Scientist: The target is an Hpt domain-containing protein from Sulfurimonas: MNYLINLKDIADELDFDVEDVEMIMDSFMEESKSNLKQLKIAVESNDIEQITQSSHAIKGSASNILLNDITSAAKEIEDNTREGNSIDYMGKYIKLEKLLQGLIDEE

The starting antibody Fv, numbered sequentially along each chain, is: VH: EVQLQQSGPELVKPGASVKMSCKASGYIYKYATMNWVKQSHGKSLEWIGRIRLFDGKTFYNQKFKGKATLTVDKSSRTAHMELRSLTSADSALYFCVRKEGPSGSLMDYWGQGTTVTVSS VL: DILLTQSPAILSVSPGERVSFSCRASQSISKYLHWYQQRTNGSPRLVIKYASTLASGIPSRFSGSGSGTDFTLSINSVESEDIADYYCQQTDSRPRTFGGGTKLEIK

A model of the two together, with the target as the first chain:
Amino acid sequence: MNYLINLKDIADELDFDVEDVEMIMDSFMEESKSNLKQLKIAVESNDIEQITQSSHAIKGSASNILLNDITSAAKEIEDNTREGNSIDYMGKYIKLEKLLQGLIDEE
Amino acid sequence: EVQLQQSGPELVKPGASVKMSCKASGYIYKYATMNWVKQSHGKSLEWIGRIRLFDGKTFYNQKFKGKATLTVDKSSRTAHMELRSLTSADSALYFCVRKEGPSGSLMDYWGQGTTVTVSS
Amino acid sequence: DILLTQSPAILSVSPGERVSFSCRASQSISKYLHWYQQRTNGSPRLVIKYASTLASGIPSRFSGSGSGTDFTLSINSVESEDIADYYCQQTDSRPRTFGGGTKLEIK
């Protein structure tokens, strides 16, 4: 994949080779595609438990590779479900989807 | 807070080997690495290498290839450094240093150091 | 290996004075320059990362600047707790290398 973020910054912080970070990013994108699909379904069906679980999974994997904006967006969804808040979860999902799409150059 | 506990001081003869340990307490970030740094008598600092705690993959400063060997015991989350064929030039303070990264801010945690003294 | 040259070897100042530490790299290292503080009988502690970012828990009187080959650590108003050796480190290239250090003393 062709990433739009600076993988060298992540590699330097983790003390990894850039190639290793790229492999981890590829795995993260595949896992997040699955979790994002589950999150959308859960939001459409108002399944609060599944919204919590899917957003938690995305938060965890994003934080491990220092993707702070994605971590924060996923954390916001998770926290609101745990607090019992009625918010625009579809809007929050769309924001999270855009952040994930913004990591890659699809051309 | 993460603390790094290094093994105690070593007094060894020239030509011998020494193996020191570095054990982390508390939370271990999934992609944490352990770095090793030598501090010589003149207080100069030299990076020896690093080992990834989750899979044991190493990278060495060329100056220390053949001198230092880094390993990790995954079950006890303990990193080790062995120094071989010791000479007086190896007498130094050796630090383990862990890079921590899940909170969006990389932090360096340093052990207290292990003193190695090579007596003639 | 990238050589980091720190100057001067010793800085002697009065409390409350501004002090600056110099680190020069033998080739461009972009922003990948970090500063450590080591008090007598202590372990090094990260003060500044990536040339200018203040490390967590470090007082705001510390600041860093520079890019490429010339870098500066500054303490705006020196306090007695700042008495230490200061080291720069580059992480742009392997092996990671350190400068020779600058000792800060109080007159």

Colleague: All structures and outcomes here are a model's predictions, plausible but unconfirmed by measurement.

Scientist: What does heavy G101N/M107E do?

Colleague: It scores above the starting design and becomes the reference. In CDR-H3, G101 only grazes target S63, and N101 grazes S63 and L66; neither residue at 107 holds a contact. Light R94 and R96 gain hydrogen bonds to the backbone of target D15 and D12, respectively, so the benefit may be indirect.

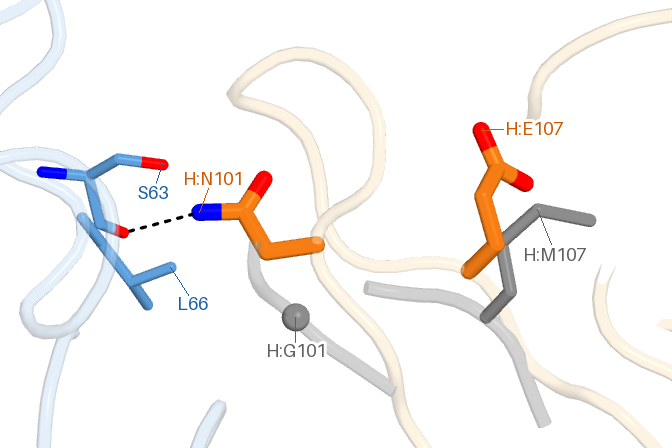
Heavy G101N/M107E near target S63 and L66, with old side chains gray, new ones orange and target residues blue. Dashes in these pictures mark polar contacts in a single prediction; the text counts only contacts that most of the models share.

Scientist: And heavy Y27Q with light R96S?

Colleague: That candidate scores below the reference, and its placement is uncertain. Heavy Y27 has no lasting contact to lose, but light R96 forms a salt bridge with target D15 and bonds to D12's backbone. Removing a positive charge beside those acids is the likelier cause.

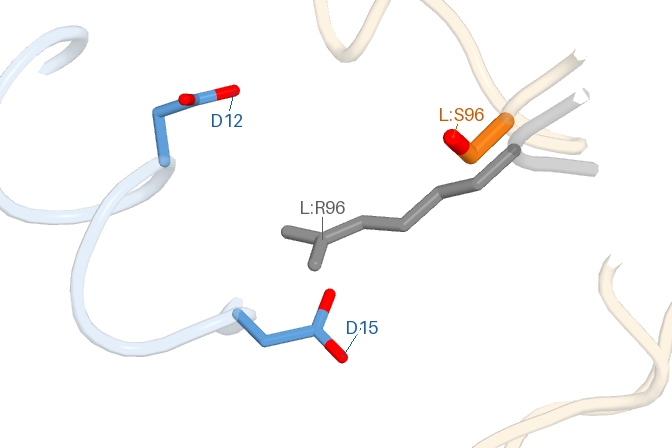
Light R96S with target D12 and D15.

Scientist: What about heavy N101K with light T91Y?

Colleague: It scores far below, with no reliable binding mode. Heavy N101 only brushes the target, while light T91 hydrogen-bonds to target D12. Tyrosine may be too large for that spot, though the lysine could also be responsible.

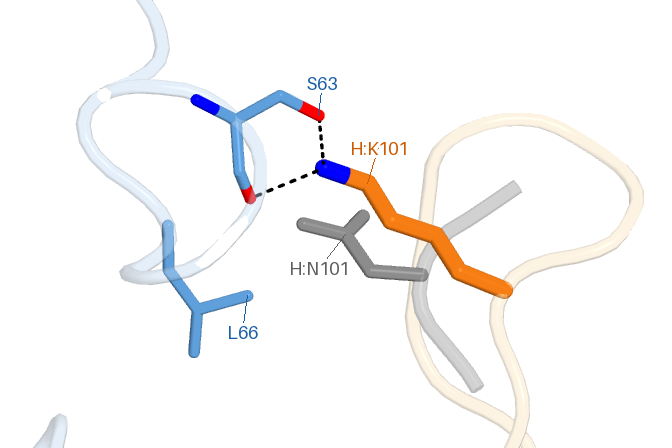
Heavy N101K beside target S63 and L66.

Scientist: Suppose two tyrosines lose their hydroxyls, with heavy Y31F and light Y32F?

Colleague: The pair lands far below the reference, and the model cannot settle on a pose. Heavy Y31 rests against target F16, I24 and N64. Light Y32 lies against target K8 and D12 and hydrogen-bonds to D9. Phenylalanine keeps the ring but has no hydroxyl to offer D9, which may explain some of the drop.

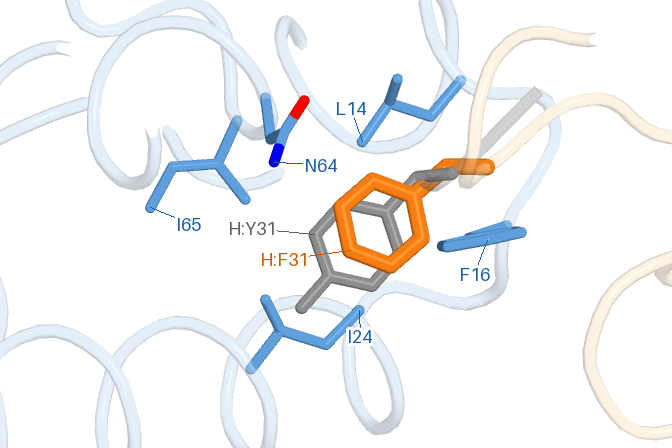
Heavy Y31F among target L14, F16, I24, N64 and I65.

Scientist: How does light Y32F fare alongside heavy R50Y?

Colleague: Also far below, without a dependable pose. Heavy R50, in CDR-H2, pairs with target D15's charge and bonds to its backbone; tyrosine cannot supply that charge. Light Y32F is common to both candidates, which makes it suspect without isolating it.

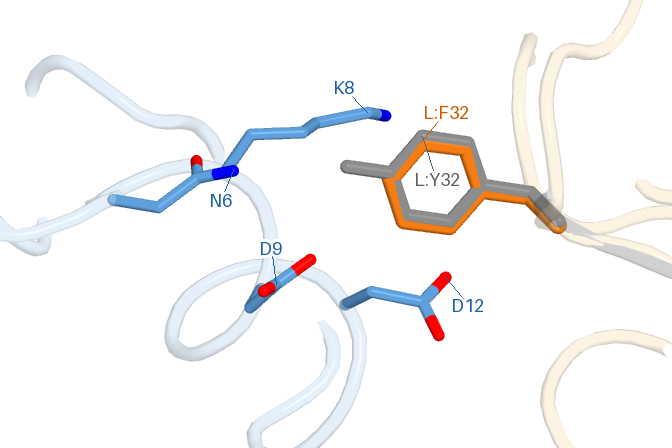
Light Y32F with target N6, K8, D9 and D12.

Scientist: What happens with heavy L106I alone?

Colleague: It scores about level, so the reference stays. Leucine sits against target E13 and L66, and isoleucine also reaches L14, while light R96 loses its bond to D12's backbone. Either hydrophobic shape seems to fit.

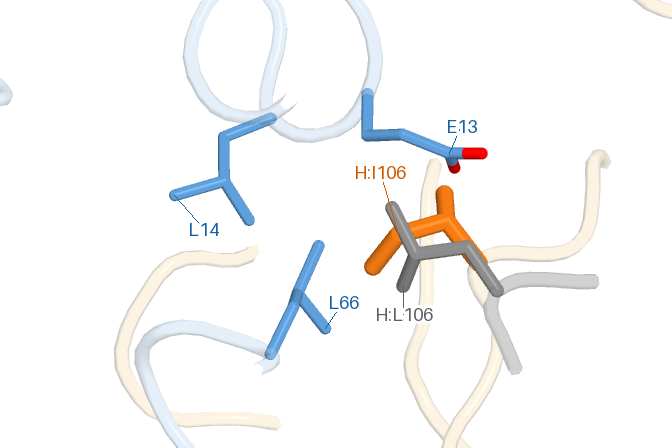
Heavy L106I against target E13, L14 and L66.

Scientist: And heavy N35R?

Colleague: This one scores above the reference and replaces it. Both side chains make only glancing contact with target D15, but the surroundings change. Heavy Y31 reaches target I65, heavy T33 bonds to L14's backbone, and heavy K99 forms a salt bridge with E13. Added positive charge plausibly suits this acidic stretch and may shift the neighboring loops.

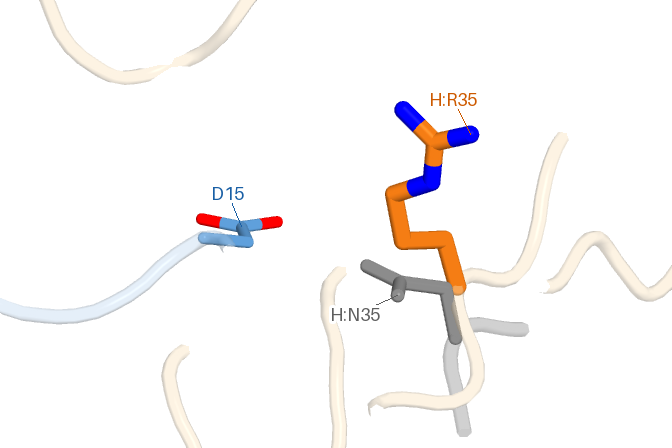
Heavy N35R near target D15.

Scientist: Where does heavy R52L/G104Y come out?

Colleague: Below the new reference. Leucine keeps R52's packing against target F16 but gives up its salt bridge to D20. Y104 finds no stable contact where glycine skims target N68, and heavy T33 loses its bond to L14. The missing salt bridge is a reasonable explanation, though either mutation could contribute.

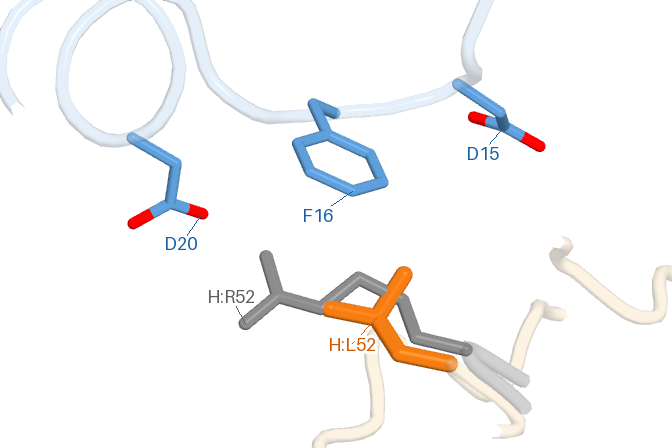
Heavy R52L with target D15, F16 and D20.

Scientist: What about heavy T33S/N101G/G104S with light K31N?

Colleague: Together they score far below, leaving the pose unresolved. In the reference, heavy T33 touches target F16 and bonds to L14's backbone, light K31 pairs with D9, and heavy 101 and 104 contribute little contact. Losing threonine's methyl or lysine's charge could matter, but the effects cannot be separated.

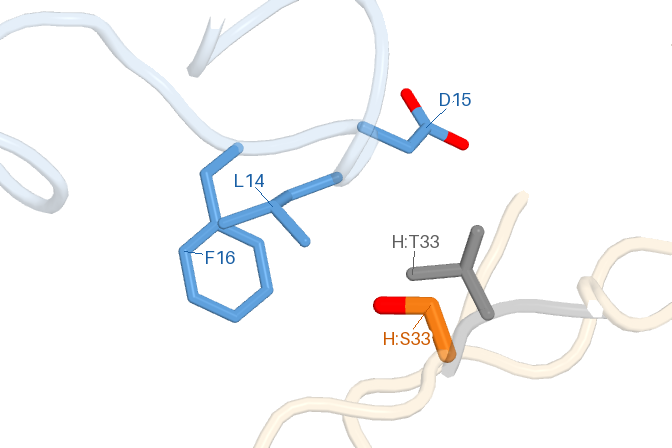
Heavy T33S beside target L14, D15 and F16.

Scientist: And heavy Y31G with light Y50I?

Colleague: That falls far below the reference, and no trustworthy complex emerges. Heavy Y31 covers a largely hydrophobic patch of target L14, F16, I24, N64 and I65, which glycine cannot fill. Light Y50 lies against and hydrogen-bonds to target D12 and E13, while isoleucine's side chain offers no such bonds. Both losses probably count.

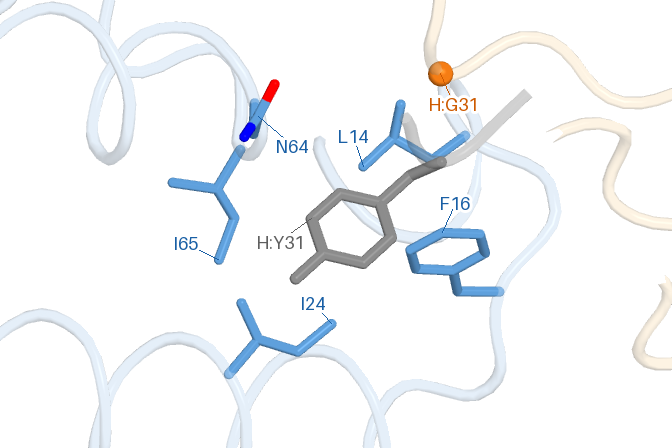
Heavy Y31G with target L14, F16, I24, N64 and I65.

Scientist: What does light T91S do by itself?

Colleague: It roughly ties with the reference, which stays. Serine preserves the hydrogen bond to target D12, suggesting that threonine's methyl is dispensable here.

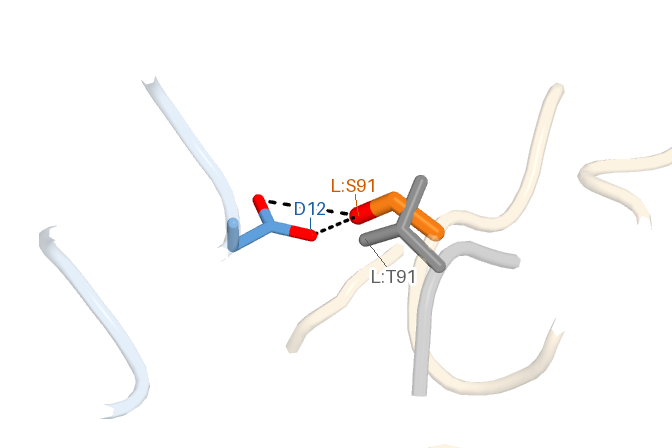
Light T91S beside target D12.

Scientist: How about heavy R52L/K99R with light K31T/Y32H?

Colleague: The combination scores far below, and the model is unsure where it sits. Heavy R52 and light K31 give up the charges that pair with target D20 and D9. Histidine may not reproduce light Y32's bonds to target N6 and D9. Heavy K99R at least keeps a positive charge for E13, but no mutation is isolated.

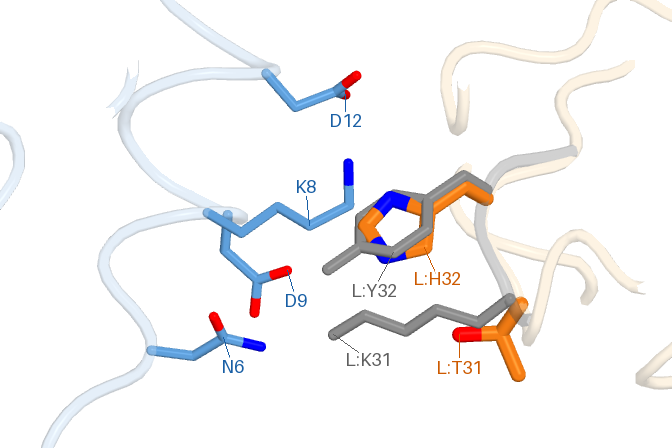
Light K31T/Y32H laid onto the earlier design's pose, with target N6, K8, D9 and D12.

Scientist: And heavy Y31E with light T91K/R94W/R96N?

Colleague: Far below again, with no convincing placement. Glutamate would bring charge to the hydrophobic patch under heavy Y31, and lysine replaces the hydroxyl that light T91 offers target D12. Light R94 and R96, in CDR-L3, together form salt bridges with target D12, D15 and D17, which their neutral replacements cannot do. Any of these could be costly.

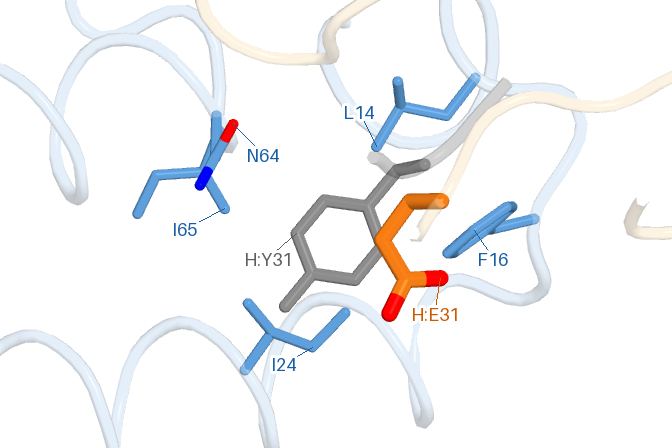
Heavy Y31E laid onto the earlier design's pose, with target L14, F16, I24, N64 and I65.

Scientist: What comes of heavy K99G?

Colleague: The candidate scores about even, and the reference is unchanged. The salt bridge to target E13 disappears, as do heavy Y29's contacts with target N64. The contacts don't explain why this costs so little, but that salt bridge appears optional.

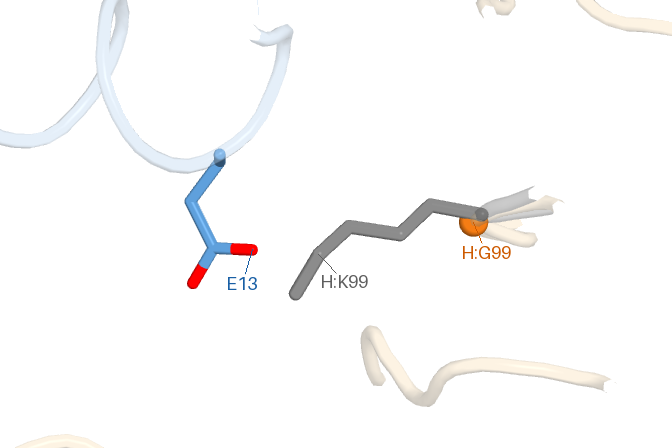
Heavy K99G near target E13.

Scientist: And heavy F54W?

Colleague: It scores far below the reference. Both rings lie against target F16, and heavy Y31 loses its contact with I65. The larger ring may disturb the local fit, although the contacts alone hardly account for so large a drop.

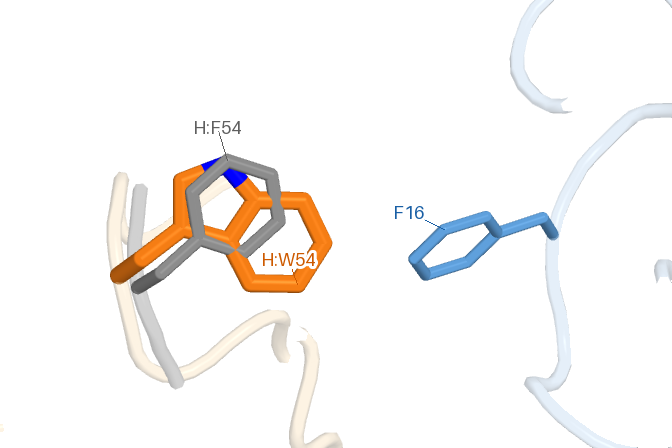
Heavy F54W against target F16.

Scientist: What about heavy K99G/P102I/L106I with light T91S?

Colleague: It scores far above the reference and takes its place. G99 drops the salt bridge to target E13, but light K49, in the framework, forms one. Heavy I106 adds packing against target L14 and a backbone hydrogen bond to E13. Heavy N101 now bonds to target S63's backbone, and heavy G104's backbone to N68. Light S91 keeps its bond to D12, while heavy T33 loses its bond to L14.

Neither proline nor isoleucine at heavy 102 holds a target contact, but removing proline may let CDR-H3 settle differently. The other mutations each score about level alone, and P102I never appears alone, so the credit belongs to the combination.

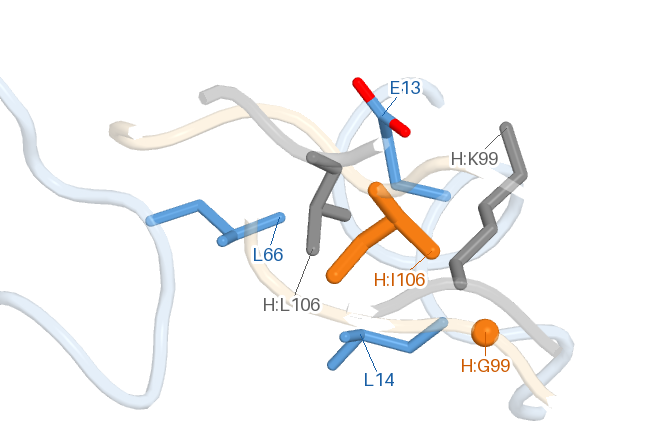
Heavy K99G/L106I with target E13, L14 and L66.

Scientist: Which design is best overall?

Colleague: That last candidate, which scores far above the start and has a confidently predicted interface. It carries heavy N35R/K99G/G101N/P102I/L106I/M107E and light T91S: VH: EVQLQQSGPELVKPGASVKMSCKASGYIYKYATMRWVKQSHGKSLEWIGRIRLFDGKTFYNQKFKGKATLTVDKSSRTAHMELRSLTSADSALYFCVRGENISGSIEDYWGQGTTVTVSS VL: DILLTQSPAILSVSPGERVSFSCRASQSISKYLHWYQQRTNGSPRLVIKYASTLASGIPSRFSGSGSGTDFTLSINSVESEDIADYYCQQSDSRPRTFGGGTKLEIK

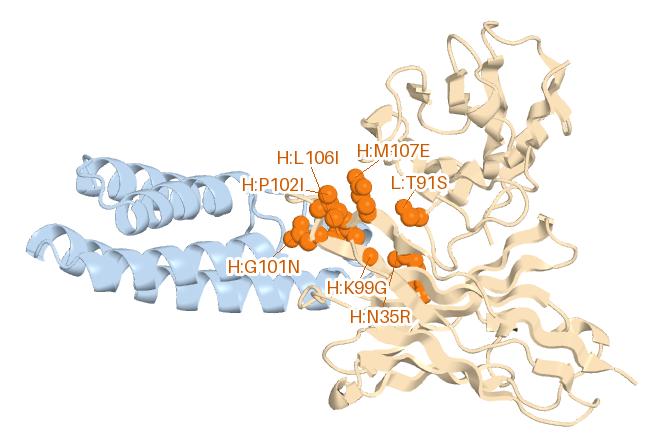
The final complex, with the target pale blue, the binder pale orange and side chains that differ from the start as orange spheres.

Scientist: So what does this target want from a binder?

Colleague: The predictions favor positive charge along its acidic stretch. Heavy R35 and light R94 and R96 pair with target D15, with heavy R50 alongside. The light arginines also reach D12 and D17, heavy R52 and K57 meet D20, light K31 meets D9, and light K49 meets E13. Hydroxyls complement those charges: tyrosines at light 32 and 50, and a small serine or threonine at light 91.

Around target F16, they favor tyrosine at heavy 31 and phenylalanine at heavy 54. Heavy 106 takes leucine or isoleucine against target L66, and the best CDR-H3 combines G99, N101, I102 and I106 with hydrogen bonds involving the backbone.

They disfavor tryptophan at heavy 54. Removing the charges at heavy 50 or 52 or light 31, 94 or 96, replacing those interface tyrosines, or enlarging light 91 also looks risky, though that evidence comes only from combined mutations.